# Side-chain changes in a minibinder against quinol monooxygenase YgiN

The target is the bacterial quinol monooxygenase YgiN. Its site combines helices rich in hydrophobic side chains with strands bearing both nonpolar and charged residues.

Target sequence: MITHRSRCGLVGMIVEYIRYRVPAERQAEFVPAYARAARALDAAPECEGYELSRCVEDPAAYVLRIRWTSAEGHLRGFRTGPHFPAFFREIRPYVNDIEEMRHYTPTEVTATP

Starting minibinder, 79 residues: SAMRARLEKIAKRIFRRVYKAYKANARDSFAQKMRIASKLEKKEIRKIFGGGPKSPEAKEAMAELLDFVMYLLFKYGTQ

The predicted pose of the binder on its target:
């Protein structure tokens, strides 16, 4: 049992990565659409934060990083909760552009200020 | 409606089949899941309407079925 993991902040936190490859003709609306979808994340108490980034090497590639406060309970809570439909509505046009969607448990290898 | 309920049931069946088809291959294949789902969706619409989604009614059913399956795959079909 590793009790020192508690120094990483949120024990049981799950990090979700959703990777998109967005065709050039749809890129202009992608970030604005995600800004609208993010309002559902802002309203969700189980969401600790998120970041949408664009790949420098491949401008069609984007990755969304979402931090969820706890393991299965809270992650399942968002997907079955009242805010998921609004989130899905905004990103629905881009679901076919998803290449990868995975969840990770943080390890002790991290650095904070 | 009766048609909407029928399509939801079909969508759940497609979702389970798509998930099973990719479980043996460990790589992330969300795009592949969507492509396989599309083939199955078209097949089911053909069964209901006797052909591809040509009539307005068939096209609407196809769009609704696609939405149900996409929702399930996004909501539950991670990895």
């Amino acid at each position: 049992m590793i009790t020192h993991r508690s120094r990483c902040g949120l024990v049981g936190m799950i990090v979700e990565y959703i990777r998109y490859r967005v065709p050039a003709e749809r890129q202009a609306e992608f970030v604005p659409a995600y800004a609208r979808a993010a309002r559902a994340l802002d309203a969700a108490p189980e969401c600790e934060g998120y970041e949408l980034s664009r790949c420098v090497e491949d401008p069609a590639a984007y990755v969304l990083r979402i931090r969820w406060t706890s393991a299965e309970g809270h992650l399942r809570g968002f997907r079955t909760g009242p805010h998921f439909p609004a989130f899905f509505r905004e990103i629905r046009p881009y679901v076919n552009d998803i290449e990868e969607m995975r969840h990770y448990t943080p390890t002790e290898v991290t650095a904070t200020p | 409606s009766a048609m909407r309920a029928r399509l939801e049931k079909i969508a759940k069946r497609i979702f389970r089949r798509v998930y099973k088809a990719y479980k043996a291959n460990a790589r992330d294949s969300f795009a592949q899941k969507m492509r396989i789902a599309s083939k199955l969706e078209k097949k089911e619409i053909r069964k209901i309407f006797g052909g591809g989604p040509k009539s307005p009614e068939a096209k609407e059913a196809m769009a609704e079925l696609l939405d149900f399956v996409m929702y399930l795959l996004f909501k539950y079909g991670t990895q």

All structures and binding outcomes here are computed rather than measured. Each variant changes the binder and is compared with the reference, the best design so far.

## Helix 3 and the target's helices

Lys75Glu replaces a helix 3 lysine lying against target Arg79, Thr80 and Phe84. The change weakens predicted binding. No reliable pose emerges, so any role for the charge reversal is uncertain.

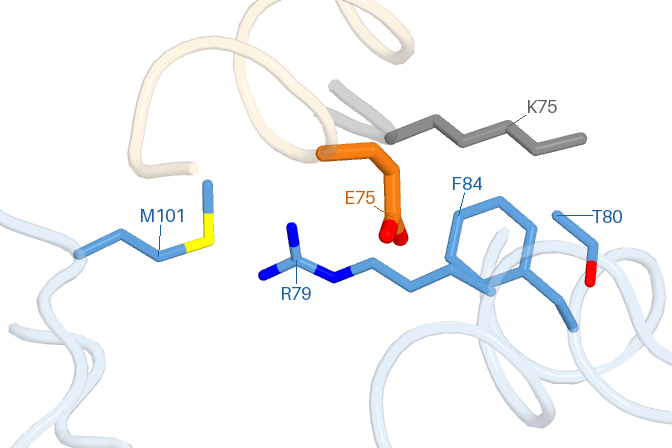
Lys75Glu overlaid on the reference pose, with the old side chain gray, the new one orange, and target Arg79, Thr80 and Phe84 blue. Each close-up shows one of several predicted models, with close polar atoms joined by dashes; the discussion ignores those that don't recur across predictions.

Phe30Ser, Phe74Gln and Gln79Asn come together. Binder Phe30 contacts target Val95, Ile98 and Met101, binder Phe74 sits in a hydrophobic patch around target Phe84, Phe87 and Phe88, and binder Gln79 has no steady partner. Modelled engagement is reduced. The binder cannot be placed confidently, plausibly because two nonpolar rings are gone, though no change is isolated.

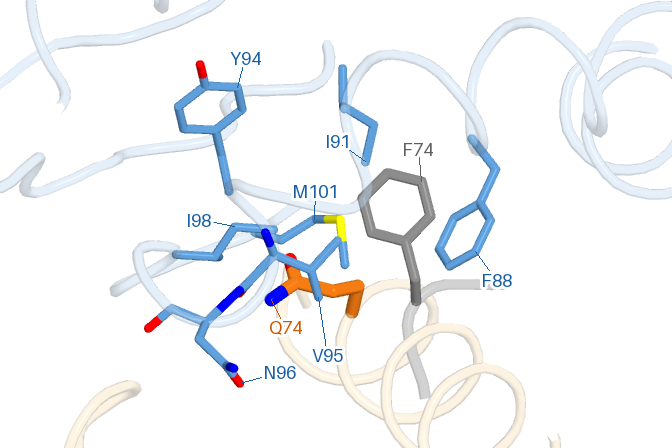
Phe74Gln overlaid on the reference pose, with target Phe88, Ile91, Ile98 and Met101.

Leu73Gly alters a helix 3 residue with no consistent target contact. The prediction is impaired binding. The pose is uncertain; glycine may destabilize the helix or the binder's core.

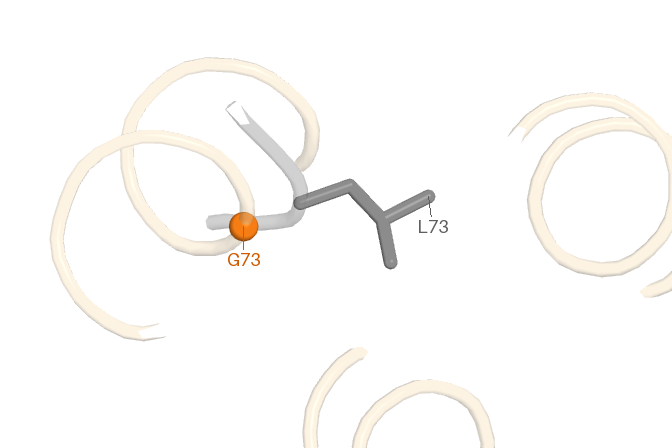
Leu73Gly, with no target residue near enough to draw.

## The loops and the hydrophobic patch

Ala26Pro, Asp28Leu and Gln79Asn alter the binder's loops. The Ala26 backbone hydrogen-bonds to target Arg102, binder Asp28 rests against target Glu100, and binder Gln79 lacks a partner. The modelled complex seems more tightly bound, and this variant becomes the reference. Binder Asn79 hydrogen-bonds to target Arg79, while binder Pro26 and Leu28 make no lasting contact. The new bond or relief of repulsion between two acids could be responsible.

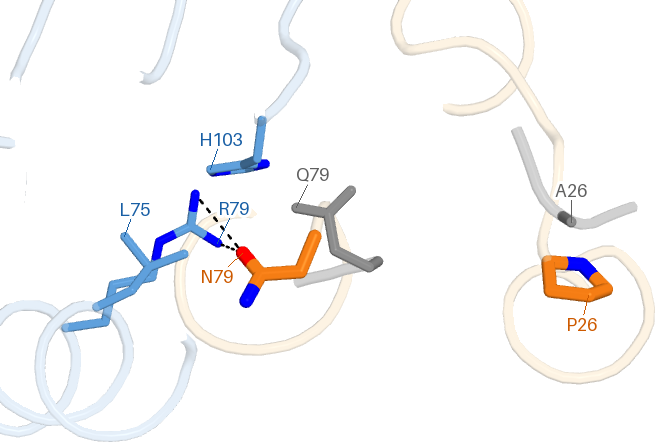
Gln79Asn and Ala26Pro in the new pose, with target Leu75, Arg79 and His103.

Met70Gly removes a helix 3 side chain that touches target Phe88 and Arg92. In this reference, the change impairs computed binding. No dependable pose results, suggesting that this arrangement needs the methionine's packing.

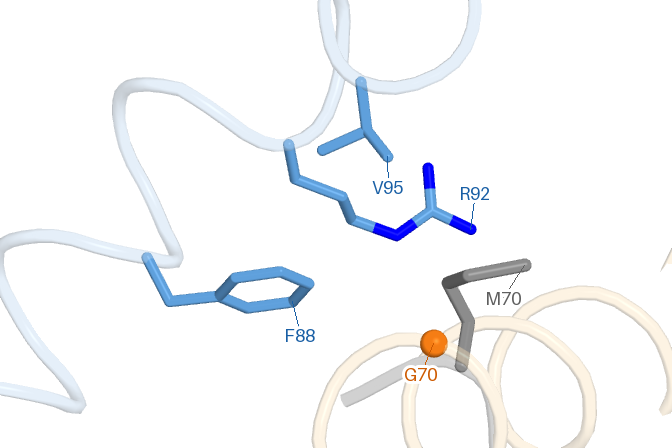
Met70Gly beside target Phe88, Arg92 and Val95.

Phe74Tyr adds a hydroxyl to the ring nestled among target Phe84, Phe88, Ile91, Val95, Ile98 and Met101. It greatly weakens predicted binding. The placement is unresolved, but burying a polar group in such nonpolar surroundings is probably costly.

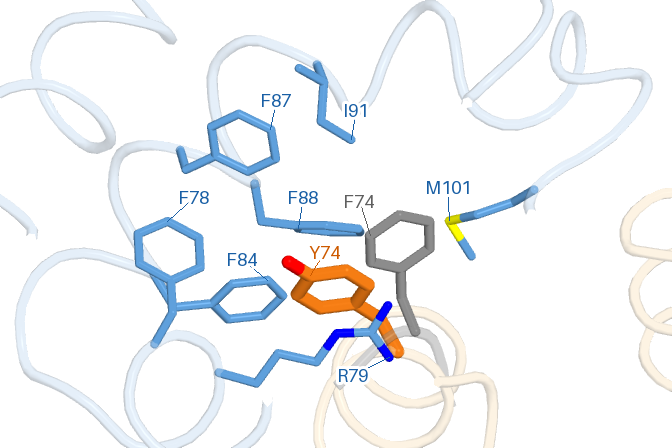
Phe74Tyr overlaid on the reference pose, with target Phe84, Phe87, Phe88 and Ile91.

Asn79Tyr replaces the binder's last residue, which hydrogen-bonds to target Arg79. Modelled engagement improves, and the change is kept. The tyrosine only grazes target Arg79 and Met101, and some contacts elsewhere disappear, so the contacts do not explain the gain.

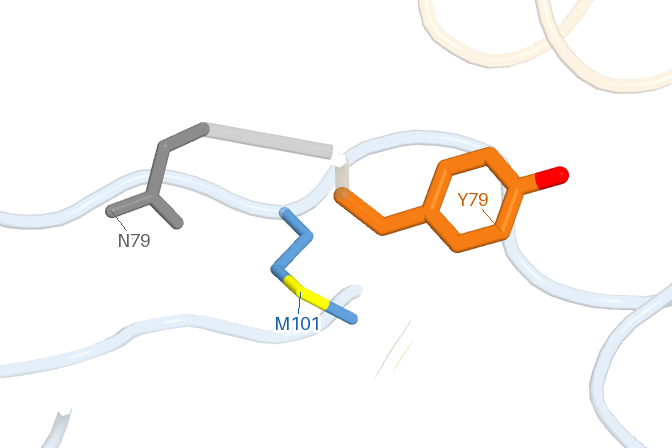
Asn79Tyr in the new pose, with target Met101.

Leu66Asn changes a helix 3 residue in slight contact with target Arg92. The prediction is much stronger binding, making this the reference. The asparagine merely brushes target Asn96, but the pose shifts: the backbones of binder Pro26, Arg27 and Leu28 now hydrogen-bond to target Arg102, and binder Met70 leaves target Phe88 and Arg92. The gain probably reflects this repositioning.

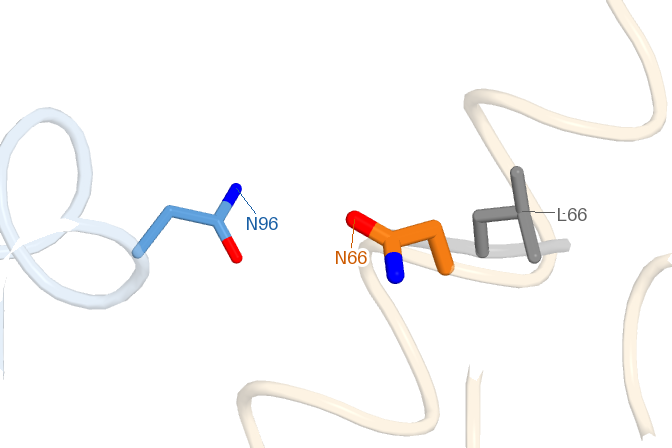
Leu66Asn in the new pose, with target Asn96.

Lys75Ser shortens a residue that leans on target Phe84 and has a backbone hydrogen bond with target Arg79. The modelled complex seems more loosely bound. Serine keeps both interactions, although binder Met70 loses target Asn96. The longer lysine may better support helix 3.

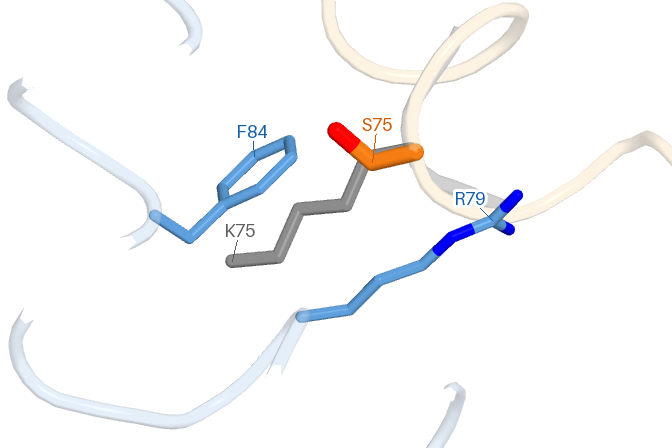
Lys75Ser beside target Arg79 and Phe84.

Ala31Ser, Tyr71Phe and Phe74Trp are combined. In helix 2, binder Ala31 pairs backbone to backbone with target Glu99; the two aromatic residues both meet target Phe84 and Phe88. Together the changes sharply impair computed binding. Both new rings keep their contacts, but the Glu99 pairing and some backbone bonds to target Arg102 vanish. The bulkier tryptophan may displace the binder, though its effect is not isolated.

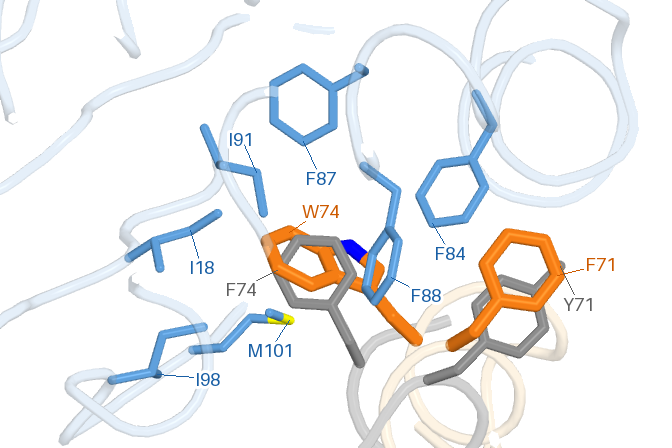
Phe74Trp and Tyr71Phe among target Ile18, Phe84, Phe87 and Phe88.

## Along the target's strands

Thr78Leu alters a residue in the binder's tail that hydrogen-bonds to target Arg79 and touches target Met101 and His103. It greatly weakens predicted binding. Leucine only skims Arg79, and binder Pro26 and Leu28 lose their bonds to target Arg102. A small, polar side chain appears to suit this spot better.

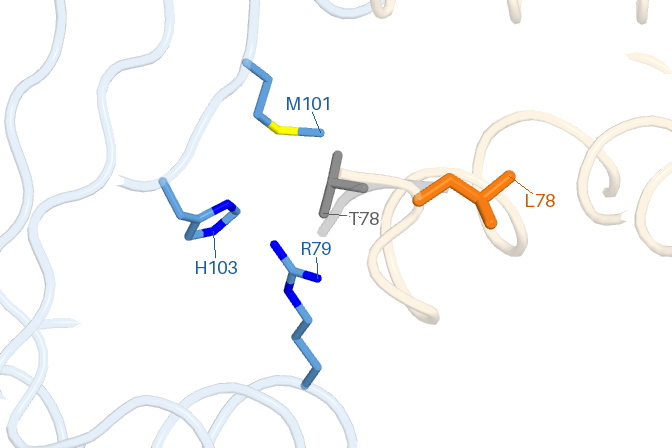
Thr78Leu beside target Arg79, Met101 and His103.

Phe30Val shrinks a helix 2 residue that covers target Val95, Ile98, Glu100 and Met101 and pairs with the target's Glu99 backbone. Modelled engagement falls steeply. Valine contacts target Ile98, Glu99 and Glu100, but the backbone pairing and the loop's bonds to target Arg102 are lost. The large ring probably holds this segment in register.

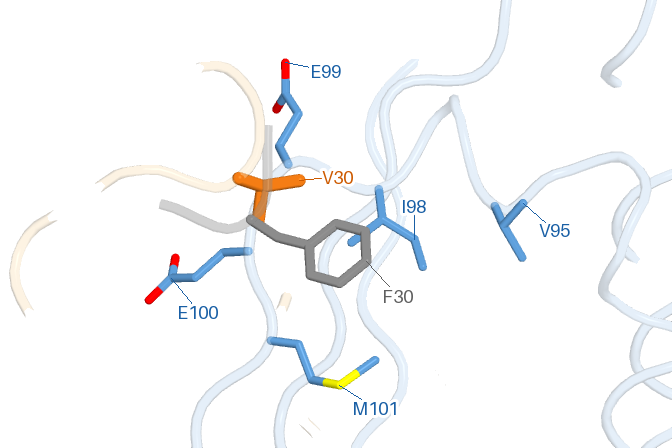
Phe30Val beside target Val95, Ile98, Glu99, Glu100 and Met101.

Tyr22Arg replaces a helix 1 residue that just reaches target Arg102. The prediction is poorer binding. The new arginine finds no steady partner, and binder Met34 and Met70 lose target Asn96. Positive charge near Arg102 may be unfavorable, or the tyrosine may support the fold.

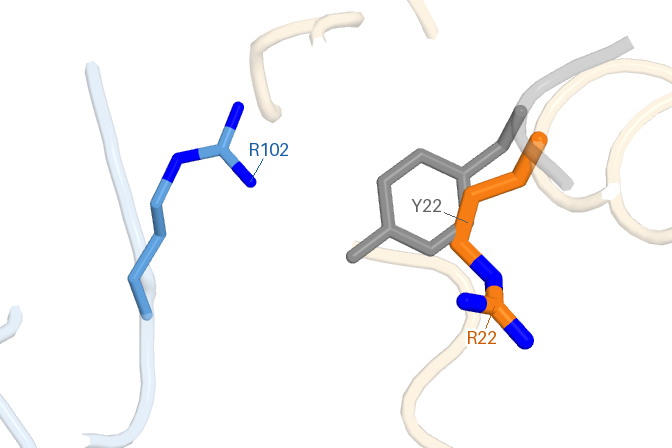
Tyr22Arg near target Arg102.

Phe30Lys puts a charge in place of the ring spanning target Val95, Ile98, Glu100 and Met101. The modelled complex seems far more loosely bound. No credible pose remains, consistent with a need for nonpolar bulk here.

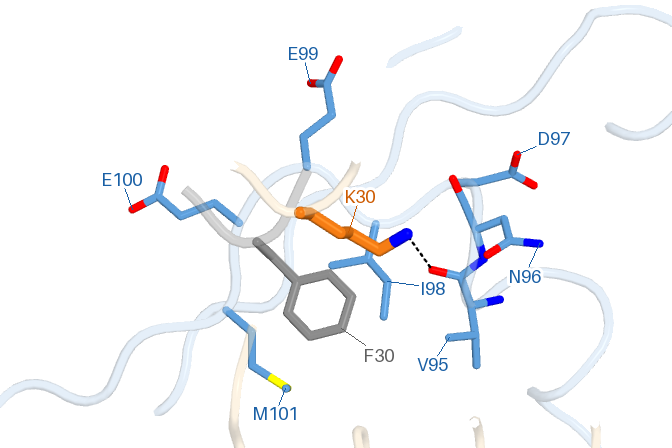
Phe30Lys beside target residues Val95 through Met101.

Leu28Val alters a loop residue whose backbone bonds to target Arg102. The swap impairs computed binding. Valine retains only marginal contact with Arg102, perhaps because branching near the backbone disfavors the loop's shape.

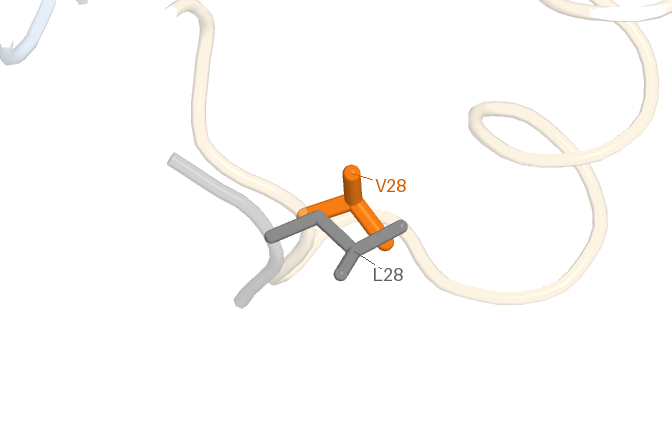
Leu28Val, with no target residue near enough to draw.

## Around target Asn96 and Arg102

Pro26Glu, Arg27Tyr and Met70Ile replace two loop residues with backbone bonds to target Arg102 and a methionine now touching target Val95 and Asn96. The set greatly weakens predicted binding. Binder Tyr27 hydrogen-bonds to Arg102, and the isoleucine meets target Phe88, Arg92 and Val95. However, the loop's backbone bonds and the pairing of binder Ala31 with target Glu99 disappear, which likely outweighs the new contacts.

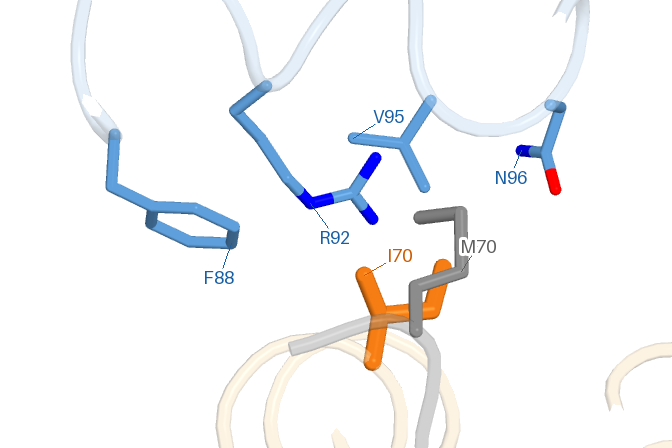
Met70Ile beside target Phe88, Arg92, Val95 and Asn96.

Met70Gly, made in the current reference, removes the side chain facing target Val95 and Asn96. Modelled engagement improves, and the change is carried forward. Glycine scarcely reaches Val95, and some packing elsewhere is lost, so the contacts leave the gain unexplained. The pose shift with Leu66Asn may have made a formerly useful methionine dispensable.

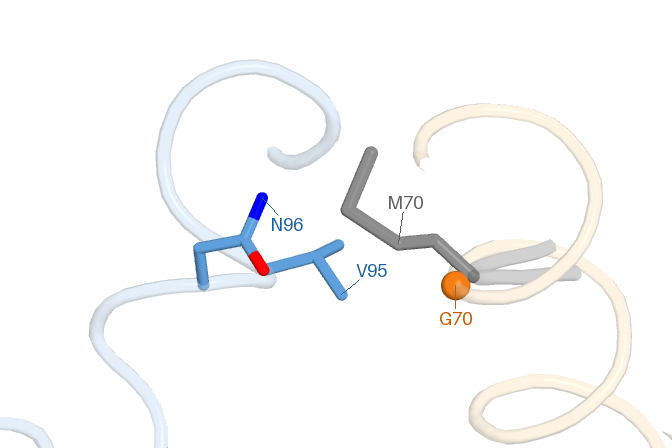
Met70Gly beside target Val95 and Asn96.

Tyr22Phe, Arg27Lys and Asn66Met come together. Binder Tyr22 grazes target Arg102, the binder's Arg27 backbone bonds to that same residue, and binder Asn66 now hydrogen-bonds to target Asn96. The prediction is much weaker binding. Lysine keeps its backbone bond, but its loop neighbors lose theirs, and methionine only brushes Asn96. Losing the asparagine's bond may contribute, though the changes cannot be separated.

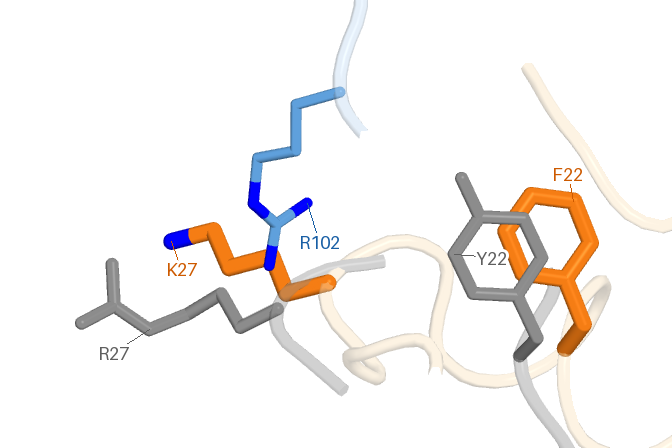
Arg27Lys and Tyr22Phe near target Arg102.

Ser29Arg lengthens a loop residue in light contact with target Glu99 and Arg102. The modelled complex seems about as tightly bound, and the reference stands. Arginine makes the same faint contacts, suggesting that this side chain matters little.

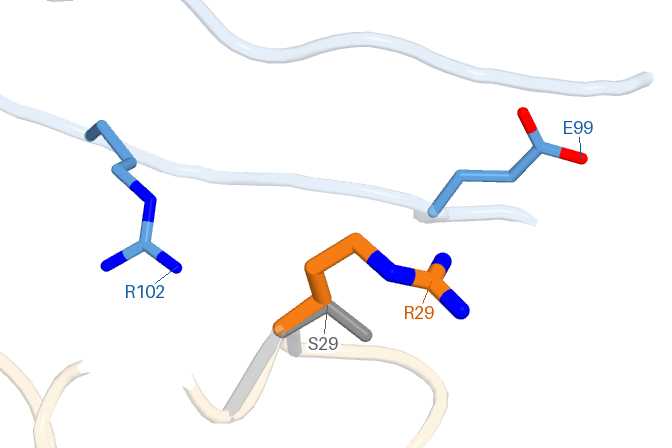
Ser29Arg near target Glu99 and Arg102.

## What the predictions favor

The best design carries Ala26Pro, Asp28Leu, Leu66Asn, Met70Gly and Gln79Tyr. It has a confidently modelled interface and ranks far above the start in predicted binding.

Best sequence: SAMRARLEKIAKRIFRRVYKAYKANPRLSFAQKMRIASKLEKKEIRKIFGGGPKSPEAKEAMAELNDFVGYLLFKYGTY

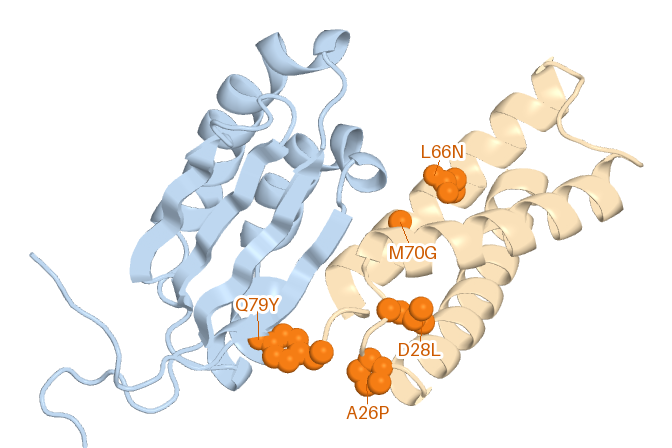
The whole final complex, with the target pale blue, the binder pale orange, and side chains that differ from the start as orange spheres.

The predictions favor phenylalanine at binder positions 30 and 74, the first over target Val95, Ile98 and Met101, the second among target Phe84, Phe87 and Phe88, with binder Tyr71 and Lys75 alongside. They also favor backbone hydrogen bonds from binder residues 26–28 to target Arg102 and from binder residues 30 and 31 to target Glu99.

Around these, the preferred binder has polar groups with partners: Asn66 with target Asn96, Asp67 in a salt bridge with target Arg92, Thr78 with target Arg79, and Tyr79 with target His74. Glycine at binder position 70 is favored only in the shifted pose, and position 29 tolerates arginine.

In the binder, the predictions disfavor small or charged residues at 30, an added hydroxyl at 74, glycine at 73, leucine at 78, arginine at 22 and valine at 28. Evidence from combined changes also cautions against an acid at 28 and extra bulk at 74.